# A minibinder against a Rhizobium/Agrobacterium response regulatory domain

The target, a response regulatory domain-containing protein from the Rhizobium/Agrobacterium group: MMFSAPPLEGFVVIVQHETDVARRLEAALSHAGATVFIASRAWETVELRKKYDAQLVVFDSHDADGEANEPVVVDARLMANVGAIRYSAEVEGLPELMSFGTWIDIVRPTADVVAAAVEWRRVLGA

The 93-residue starting binder: SELTKEELIKLLFKTVKELEDDESIKEVLNEVRAMALAGLSNDEIKKVIELLQNGKYEEVRKYLKEVAKNNGKEEEFERYKKFIKEFIKKYYN

Predicted complex (target, then binder):
Amino acid sequence: MMFSAPPLEGFVVIVQHETDVARRLEAALSHAGATVFIASRAWETVELRKKYDAQLVVFDSHDADGEANEPVVVDARLMANVGAIRYSAEVEGLPELMSFGTWIDIVRPTADVVAAAVEWRRVLGA
Amino acid sequence: SELTKEELIKLLFKTVKELEDDESIKEVLNEVRAMALAGLSNDEIKKVIELLQNGKYEEVRKYLKEVAKNNGKEEEFERYKKFIKEFIKKYYN
Repeated sequence: MMFSAPPLEGFVVIVQHETDVARRLEAALSHAGATVFIASRAWETVELRKKYDAQLVVFDSHDADGEANEPVVVDARLMANVGAIRYSAEVEGLPELMSFGTWIDIVRPTADVVAAAVEWRRVLGA
Repeated sequence: SELTKEELIKLLFKTVKELEDDESIKEVLNEVRAMALAGLSNDEIKKVIELLQNGKYEEVRKYLKEVAKNNGKEEEFERYKKFIKEFIKKYYN
């Protein structure tokens, strides 16, 4: 047990990925102190972010229905001003608005996602 | 010191978020969102932030129209304004 607060203590994160990736992200983010909720579809991700007033969304390039996650980015960055991390493979032809968040290649470890989340907390909390 | 484009965009949307409860300027804020999607330079972002922070909302509207015109982005600006309206209807009712 740590004597200081974990780096993401009190942070609420919505994760939207297929099951195996979502479980790894949940484990890593929760270990860092975050509370994690898992979504599968873009619309659901926006609804959960609003419902829990989440500070960060971590999402794939496309949701479970194969739809691009543009609504997730618009909600997080343009409406709510919360953190957005796309954790996905490199995808050609993604809309420019997808660059409003942080991109981390899926080949990178989930520790890189945690580090990016901590950076988002720092930037937004300043 | 000099802010990067990424830092300026974050500051812009922080500023927009801080003003969002003022219903009288909701359309101005949506126009800022739309023009950010169409593309703003670092200097243009700085100007918008300054105007917003000083409460000069009609000047923001005039400035964004001028930026869109000068950069050949009037159609994109109008399209993204409609997109933001439709997004709000769908996800924020």

The site centred on the helical stretch from target Pro71 to Ala80, which displayed hydrophobic Val74, Leu78 and Met79 beside charged Asp75 and Arg77. Target Trp43, Arg49 and Lys50 lay on one flank, and Asn81, Phe100 and Trp120 on the other. Binder helices 1, 2 and 5 faced this surface.

All structures and binding outcomes here were computed predictions, not assay results. Each mutant was compared with the template, the best design up to that point. Residues belong to the binder unless marked as the target's.

## Helices 1 and 2 around target Leu78

From what the model said, p.Phe13Met, p.Arg79Lys, p.Glu86Asp and p.Lys90Glu together likely enhanced binding. Phe13 had rested on target Arg77, Leu78 and Phe100. The slimmer, flexible methionine lay against target Leu78 and Asn81, and Lys10 gained a backbone hydrogen bond to that asparagine. The other new side chains made no lasting contact, though their effects could not be separated. This mutant became the template.

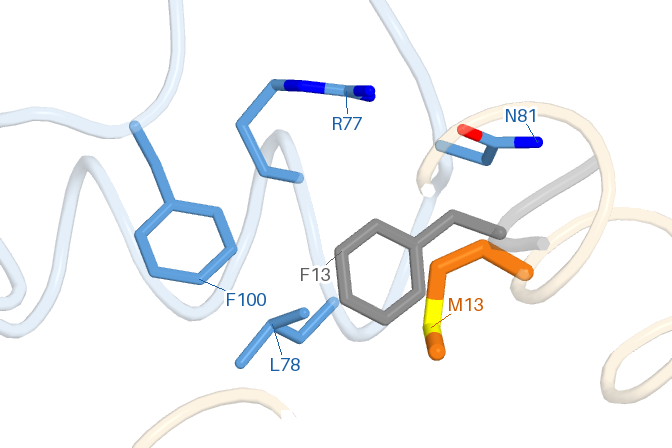
The p.Phe13Met change near target Arg77, Leu78, Asn81 and Phe100, with the old side chain gray, the new one orange and target residues blue. Throughout, dashed lines are the polar contacts of just the one model drawn; some don't hold up in repeat predictions, and the text doesn't count them.

Introducing p.Glu6Ala and p.Arg33Thr gave a large predicted decline in binding. Alanine gave up a salt bridge to target Arg77. Arg33 had lain along target Leu78 and Met79 and hydrogen-bonded to the Leu78 backbone, which the short threonine only grazed. The binder shifted, plausibly for want of these polar anchors, and the template was kept.

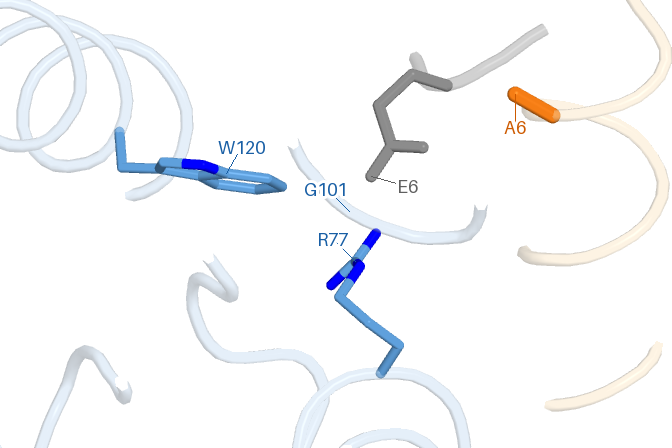
The p.Glu6Ala change near target Arg77, Gly101 and Trp120.

## The binder's C-terminus

Binding-wise, the p.Tyr92Glu mutant was predicted to be about unchanged. Tyrosine's hydrogen bonds to target Arg49 and Asp75 disappeared, as did its packing against target Lys50 and Met79. Phe87 and Glu90 picked up target Trp43, and Tyr91 settled against target Lys50, perhaps compensating. The template kept its tyrosine.

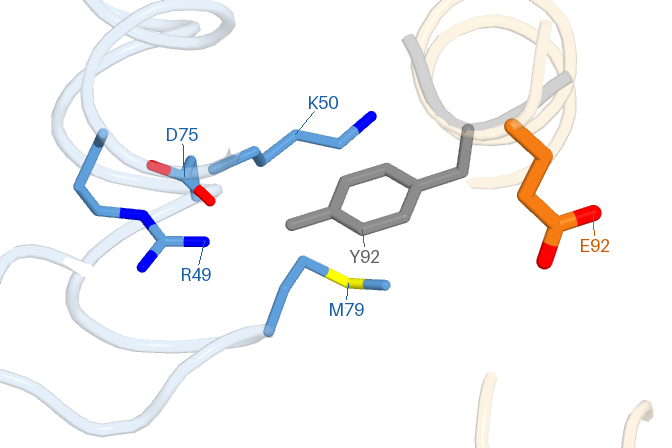
The p.Tyr92Glu change near target Arg49, Lys50, Asp75 and Met79.

Here is what p.Phe83Tyr with p.Tyr92Gln did: the pair left predicted affinity much the same. Tyr83, with its added hydroxyl, only brushed target Val74, where phenylalanine had packed. Gln92 found no steady partner, and its neighbours rearranged much as they had with glutamate. Neither change was kept.

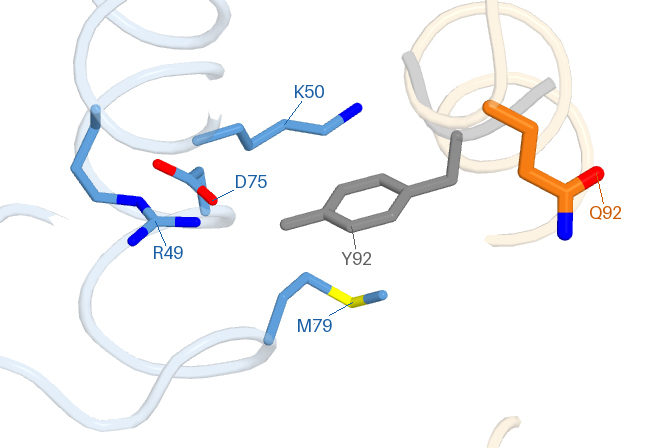
The p.Tyr92Gln change near target Arg49, Lys50, Asp75 and Met79.

With p.Glu6Leu, p.Lys10Phe, p.Lys17Glu and p.Tyr92Gly, the modelled complex weakened greatly. Leu6 traded the salt bridge for packing on target Gly101 and Trp120, while Phe10 retained lysine's contacts. Glu17 left target Ala80, and Gly92 offered only a backbone hydrogen bond to target Lys50. No single culprit stood out, and the template stayed.

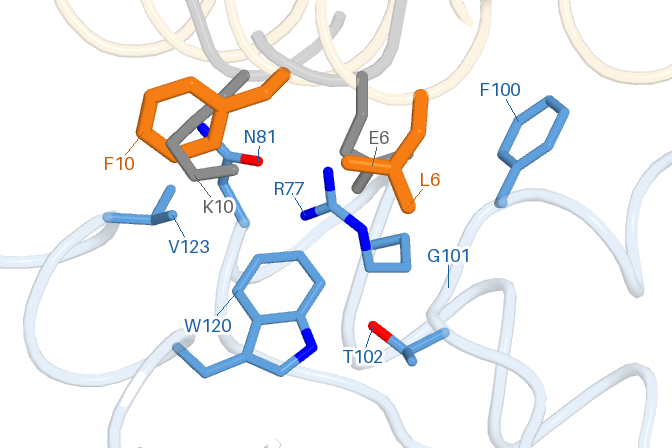
The p.Lys10Phe and p.Glu6Leu changes near target Arg77, Asn81, Trp120 and Val123.

## Helix 1 and its neighbours at target Arg77 and Asn81

According to the model, p.Ile9Glu likely enhanced binding. Isoleucine had packed against target Phe100, whereas glutamate formed a salt bridge with target Arg77. Ala36 also gained a backbone hydrogen bond to that arginine. These polar gains apparently outweighed the lost packing, including that of Leu37 on target Leu97, and Glu9 entered the template.

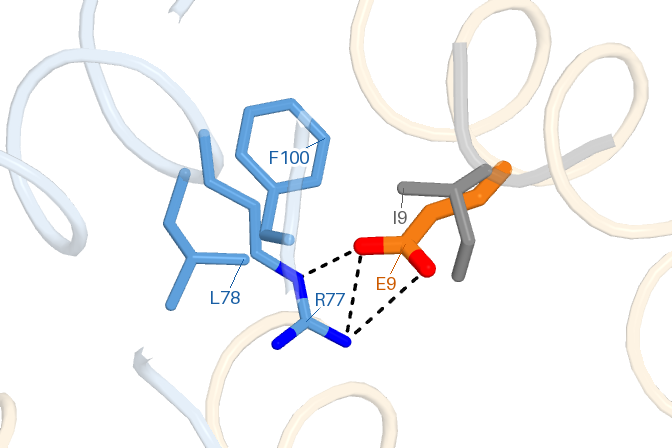
The p.Ile9Glu change near target Arg77, Leu78 and Phe100.

Introducing p.Lys10Arg, p.Met13Leu, p.Ile84Gln and p.Phe87Tyr brought a steep fall in predicted binding. The mutant could not be placed reliably, so its contacts were unknown. Lys10 had hydrogen-bonded to target Asn81 and Val82, and Phe87 had covered target Pro71, Val74, Asp75 and Met79. Extra polar groups at 84 and 87 may have suited that largely hydrophobic patch poorly. The template stayed.

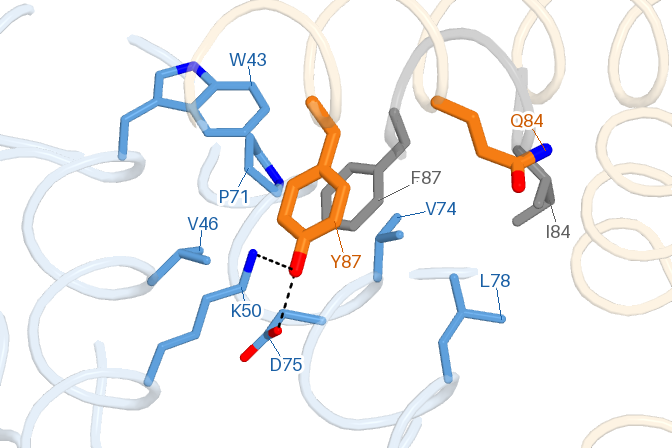
The p.Phe87Tyr and p.Ile84Gln changes near target Pro71, Val74, Asp75 and Leu78.

For binding, the p.Met13Ser, p.Glu20Phe, p.Ile88Ser and p.Tyr92Arg mutant was predicted to be severely impaired, with no trustworthy placement, and was dropped. Met13 and Ile88 had covered target Leu78 and Met79 respectively, and small polar serines would be poor substitutes. Glu20 had made no steady contact, while Arg92 put positive charge where tyrosine had met target Arg49 and Lys50.

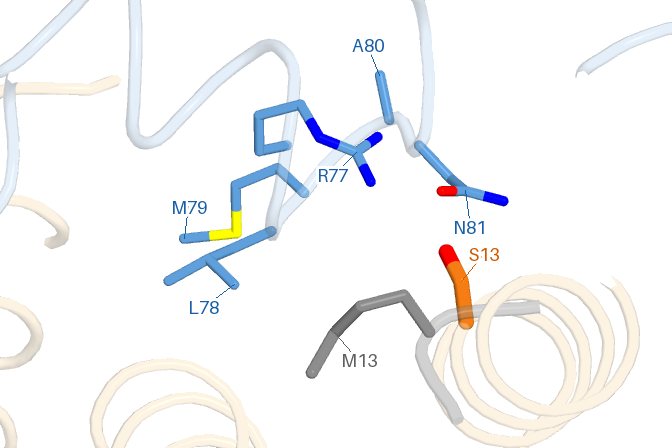
The p.Met13Ser change near target Leu78, Met79 and Asn81.

The effect of p.Met13Glu with p.Tyr92Ala was a sharp drop in predicted affinity. Glu13 still touched target Leu78 but lost target Asn81, and Ala92 made no lasting contact. A new salt bridge from Lys73 to target Glu96 did not rescue the mutant. Since Tyr92 had proved replaceable, a charge against leucine seemed the likelier cost. The template stayed.

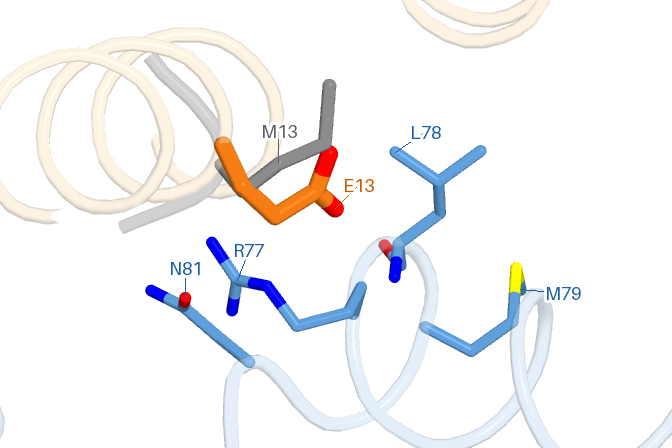
The p.Met13Glu change near target Arg77, Leu78, Met79 and Asn81.

Owing to p.Lys10Phe, p.Arg33Val, p.Leu37Thr and p.Phe83Val, the computed complex weakened substantially. Phe10 exchanged lysine's hydrogen bonds for packing on target Leu124, and Val33 could not hydrogen-bond to the target Leu78 backbone. Thr37 moved from that leucine to target Leu97 and Phe100, while Val83 lost target Val74. The damage may have been cumulative, and nothing was kept.

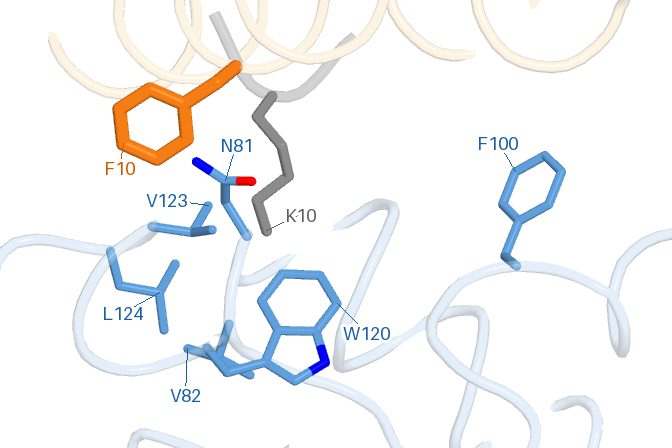
The p.Lys10Phe change near target Asn81, Val82, Trp120 and Leu124.

The model indicated that p.Glu9Leu with p.Lys10His likely enhanced binding. Leu9 returned to target Phe100, and Glu6 took over the salt bridge to target Arg77. Histidine, both polar and flat, kept hydrogen bonds to target Asn81 while packing on target Val123 and Leu124. Lys14 and Lys17 gained hydrogen bonds to the target backbone at Ala126 and Met79, respectively. The pair shared the credit and entered the template.

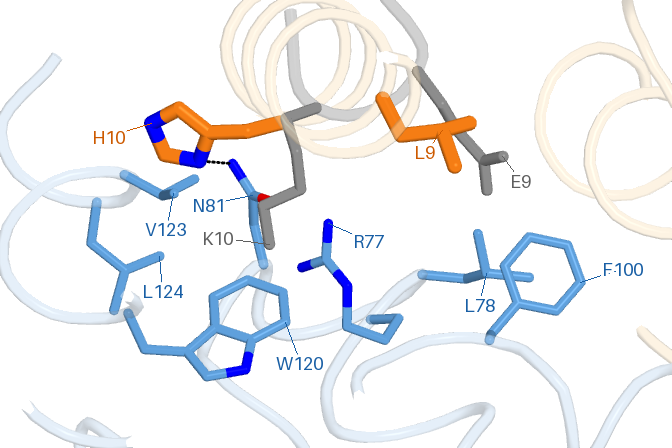
The p.Lys10His and p.Glu9Leu changes near target Arg77, Asn81, Phe100, Val123 and Leu124.

Introducing p.Glu7Asn, p.Leu9Glu, p.Arg33His and p.Ala36Thr produced a predicted decline in binding. Neutral Asn7 lost a salt bridge to target Arg122, and His33 kept arginine's packing without its hydrogen bond. Thr36 leaned on target Phe100, as did Glu9, which this time formed no salt bridge. The polar links from Glu6, Lys14 and Lys17 also vanished. The template stayed.

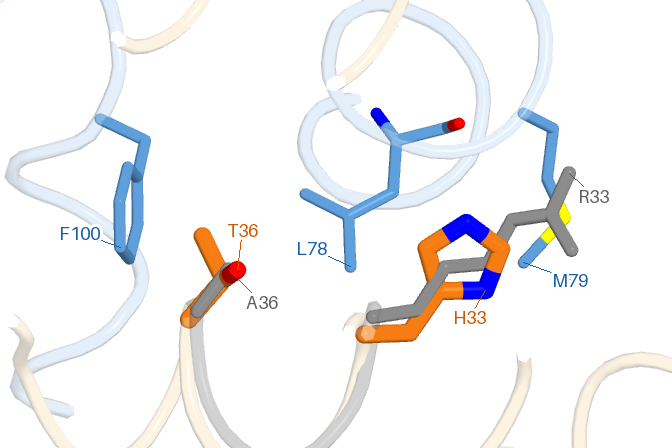
The p.Arg33His and p.Ala36Thr changes near target Leu78, Met79 and Phe100.

## The flank around target Trp120

In binding terms, the p.Glu6Leu and p.Tyr92Glu mutant was predicted to be roughly unchanged. Leu6 lost the bridge to target Arg77 but stayed against target Trp120, and the C-terminus rearranged much as before. The salt bridge therefore seemed dispensable in this setting. Neither change was adopted.

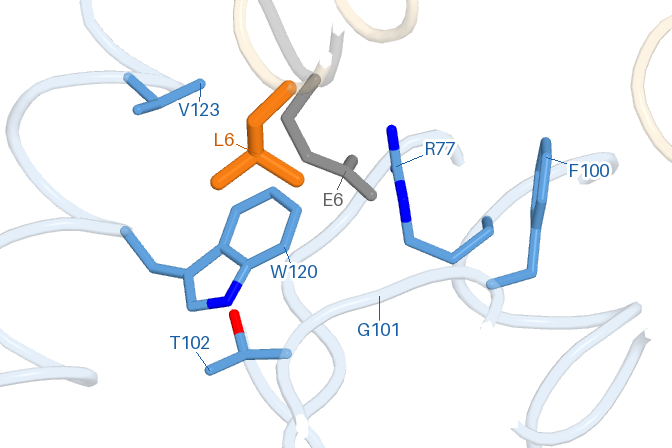
The p.Glu6Leu change near target Arg77, Phe100, Trp120 and Val123.

What p.Glu6Leu, p.His10Tyr, p.Met13Phe and p.Glu90Phe did together was lower the predicted affinity. Leu6 again lacked the salt bridge. Tyr10 swapped a hydrogen bond with target Asn81 for one to the target Leu124 backbone, Phe13 added target Phe100, and Phe90 reached target Trp43. However, Lys14 and Lys17 lost their hydrogen bonds, suggesting that the larger rings unsettled helix 1. The template stayed.

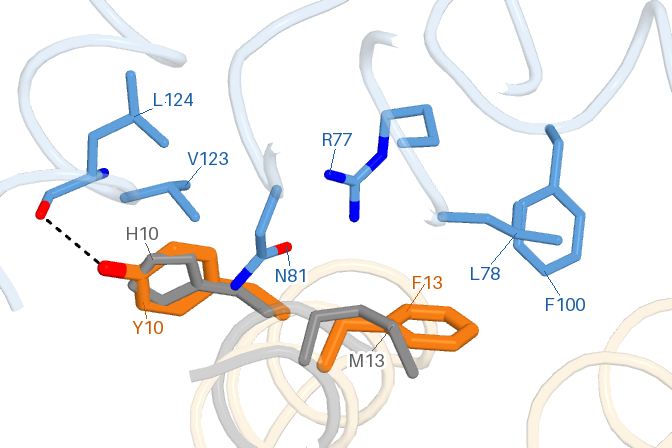
The p.His10Tyr and p.Met13Phe changes near target Leu78, Asn81, Phe100 and Leu124.

Owing to p.Glu6Phe alone, the modelled complex weakened. The ring packed on target Trp120 and Val123 at the expense of the salt bridge. Glu7 lost that valine, and the Lys14 and Lys17 hydrogen bonds broke. Because leucine had been tolerated, bulk seemed a better explanation than lost charge. Glu6 was retained.

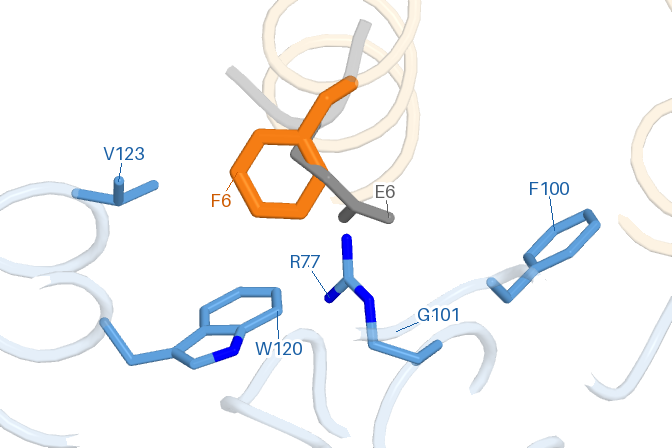
The p.Glu6Phe change near target Arg77, Trp120 and Val123.

By the model's account, p.His10Asn with p.Tyr92Gly likely diminished binding severely. Asn10 hydrogen-bonded to target Arg77, abandoning histidine's contacts with target Asn81, Val123 and Leu124. Glu6 and Glu7 lost their salt bridges, and Gly92 merely skimmed target Lys50. The disruption pointed towards position 10, although glycine could have contributed. The template stayed.

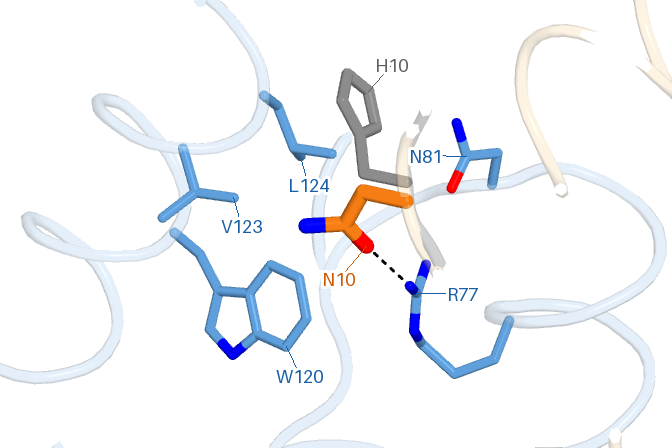
The p.His10Asn change near target Arg77, Asn81, Val123 and Leu124.

## Helices 2 and 5 over target Leu78 and Met79

Introducing p.Glu6Tyr and p.Arg33Tyr gave a large predicted loss of binding. Tyr6 replaced the salt bridge with hydrogen bonds involving target Arg77 and Gly101, and added packing on target Phe100. Tyr33 covered target Leu78 and Met79 but lacked arginine's hydrogen bond. The added contacts apparently could not offset that loss or the bulk at 6, and both changes were dropped.

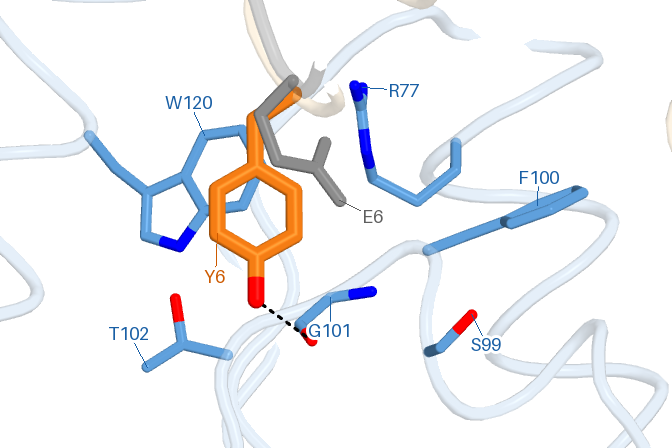
The p.Glu6Tyr change near target Arg77, Phe100, Gly101 and Trp120.

As for binding, the p.Arg33Ile, p.Ala36Lys, p.Leu37Ser and p.Phe87Leu mutant was predicted to be badly impaired, and no dependable arrangement emerged. Isoleucine could not supply Arg33's hydrogen bond, and lysine brought bulk and charge close to target Leu78 and Phe100. The changes at 37 and 87 both shrank hydrophobic side chains that had covered the site's centre. Any of these might have mattered, and the template stayed.

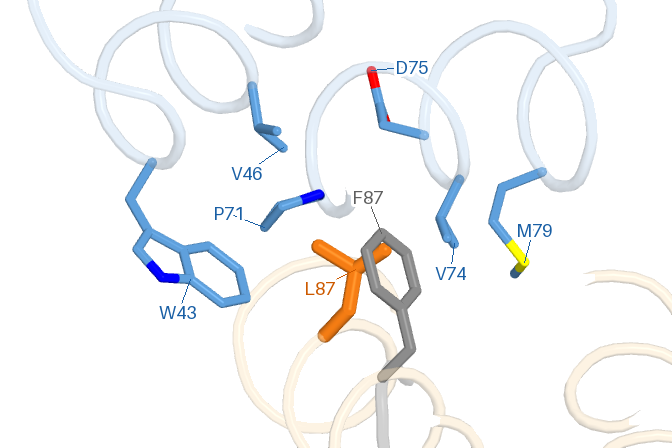
The p.Phe87Leu change near target Pro71, Val74, Asp75 and Met79.

Here is what p.Glu6Ala, p.Arg33Asn, p.Ala36Thr and p.Phe87Leu did: they cut predicted affinity sharply. Ala6 lost the salt bridge, and Thr36 touched target Phe100. Asn33 held only target Leu78, without a hydrogen bond, and Leu87 reached only target Val74. Both had lost target Met79, probably because they were too short. The mutant was set aside.

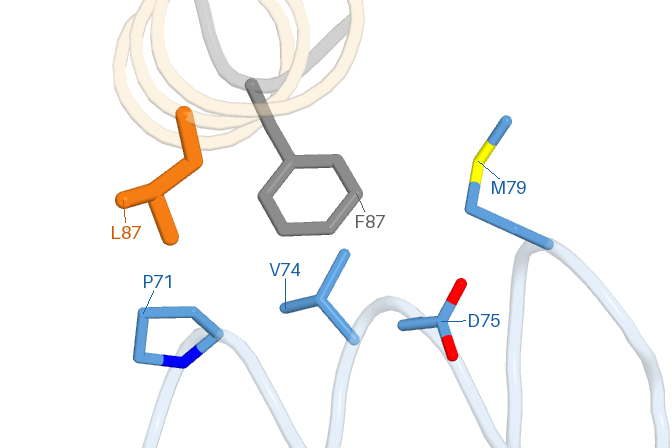
The p.Phe87Leu change near target Pro71, Val74, Asp75 and Met79.

## The overall best design

The best design carried p.Ile9Leu, p.Lys10His, p.Phe13Met, p.Arg79Lys, p.Glu86Asp and p.Lys90Glu. Its interface was modelled with confidence, and its predicted binding was far better than that of the starting binder.

Final sequence: SELTKEELLHLLMKTVKELEDDESIKEVLNEVRAMALAGLSNDEIKKVIELLQNGKYEEVRKYLKEVAKNNGKEEEFEKYKKFIKDFIKEYYN

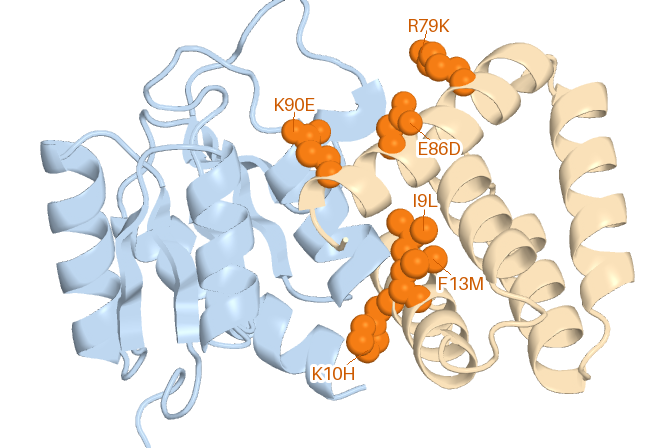
The whole final complex, with the target pale blue, the binder pale orange and side chains that differ from the start as orange spheres.

## What the target wants

The predictions favoured hydrophobic cover over the centre of the site: Met13 and Leu37 on target Leu78, Leu9 on target Phe100, and Phe83, Phe87 and Ile88 across target Val74 and Met79. They also favoured Arg33, long enough to pack while hydrogen-bonding to the target backbone. Every mutant that replaced Arg33, Met13, Leu37 or Phe87 fared worse, though always with other changes present.

Along helix 1, the preferred arrangement had histidine at 10, bonding to target Asn81 while packing nearby. Glutamates at 6 and 7 faced target Arg77 and Arg122, and lysines at 14 and 17 reached the target backbone. Position 9 could also use glutamate when it paired with target Arg77. At the other flank, Tyr91 packed on target Trp43, Val46 and Pro71 but was never varied, while Tyr92 could give way to glutamate or glutamine despite its contacts.

The predictions argued against an aromatic ring at 6, against small or charged replacements for the central hydrophobic residues, and against extra packing gained at the cost of helix 1's hydrogen bonds.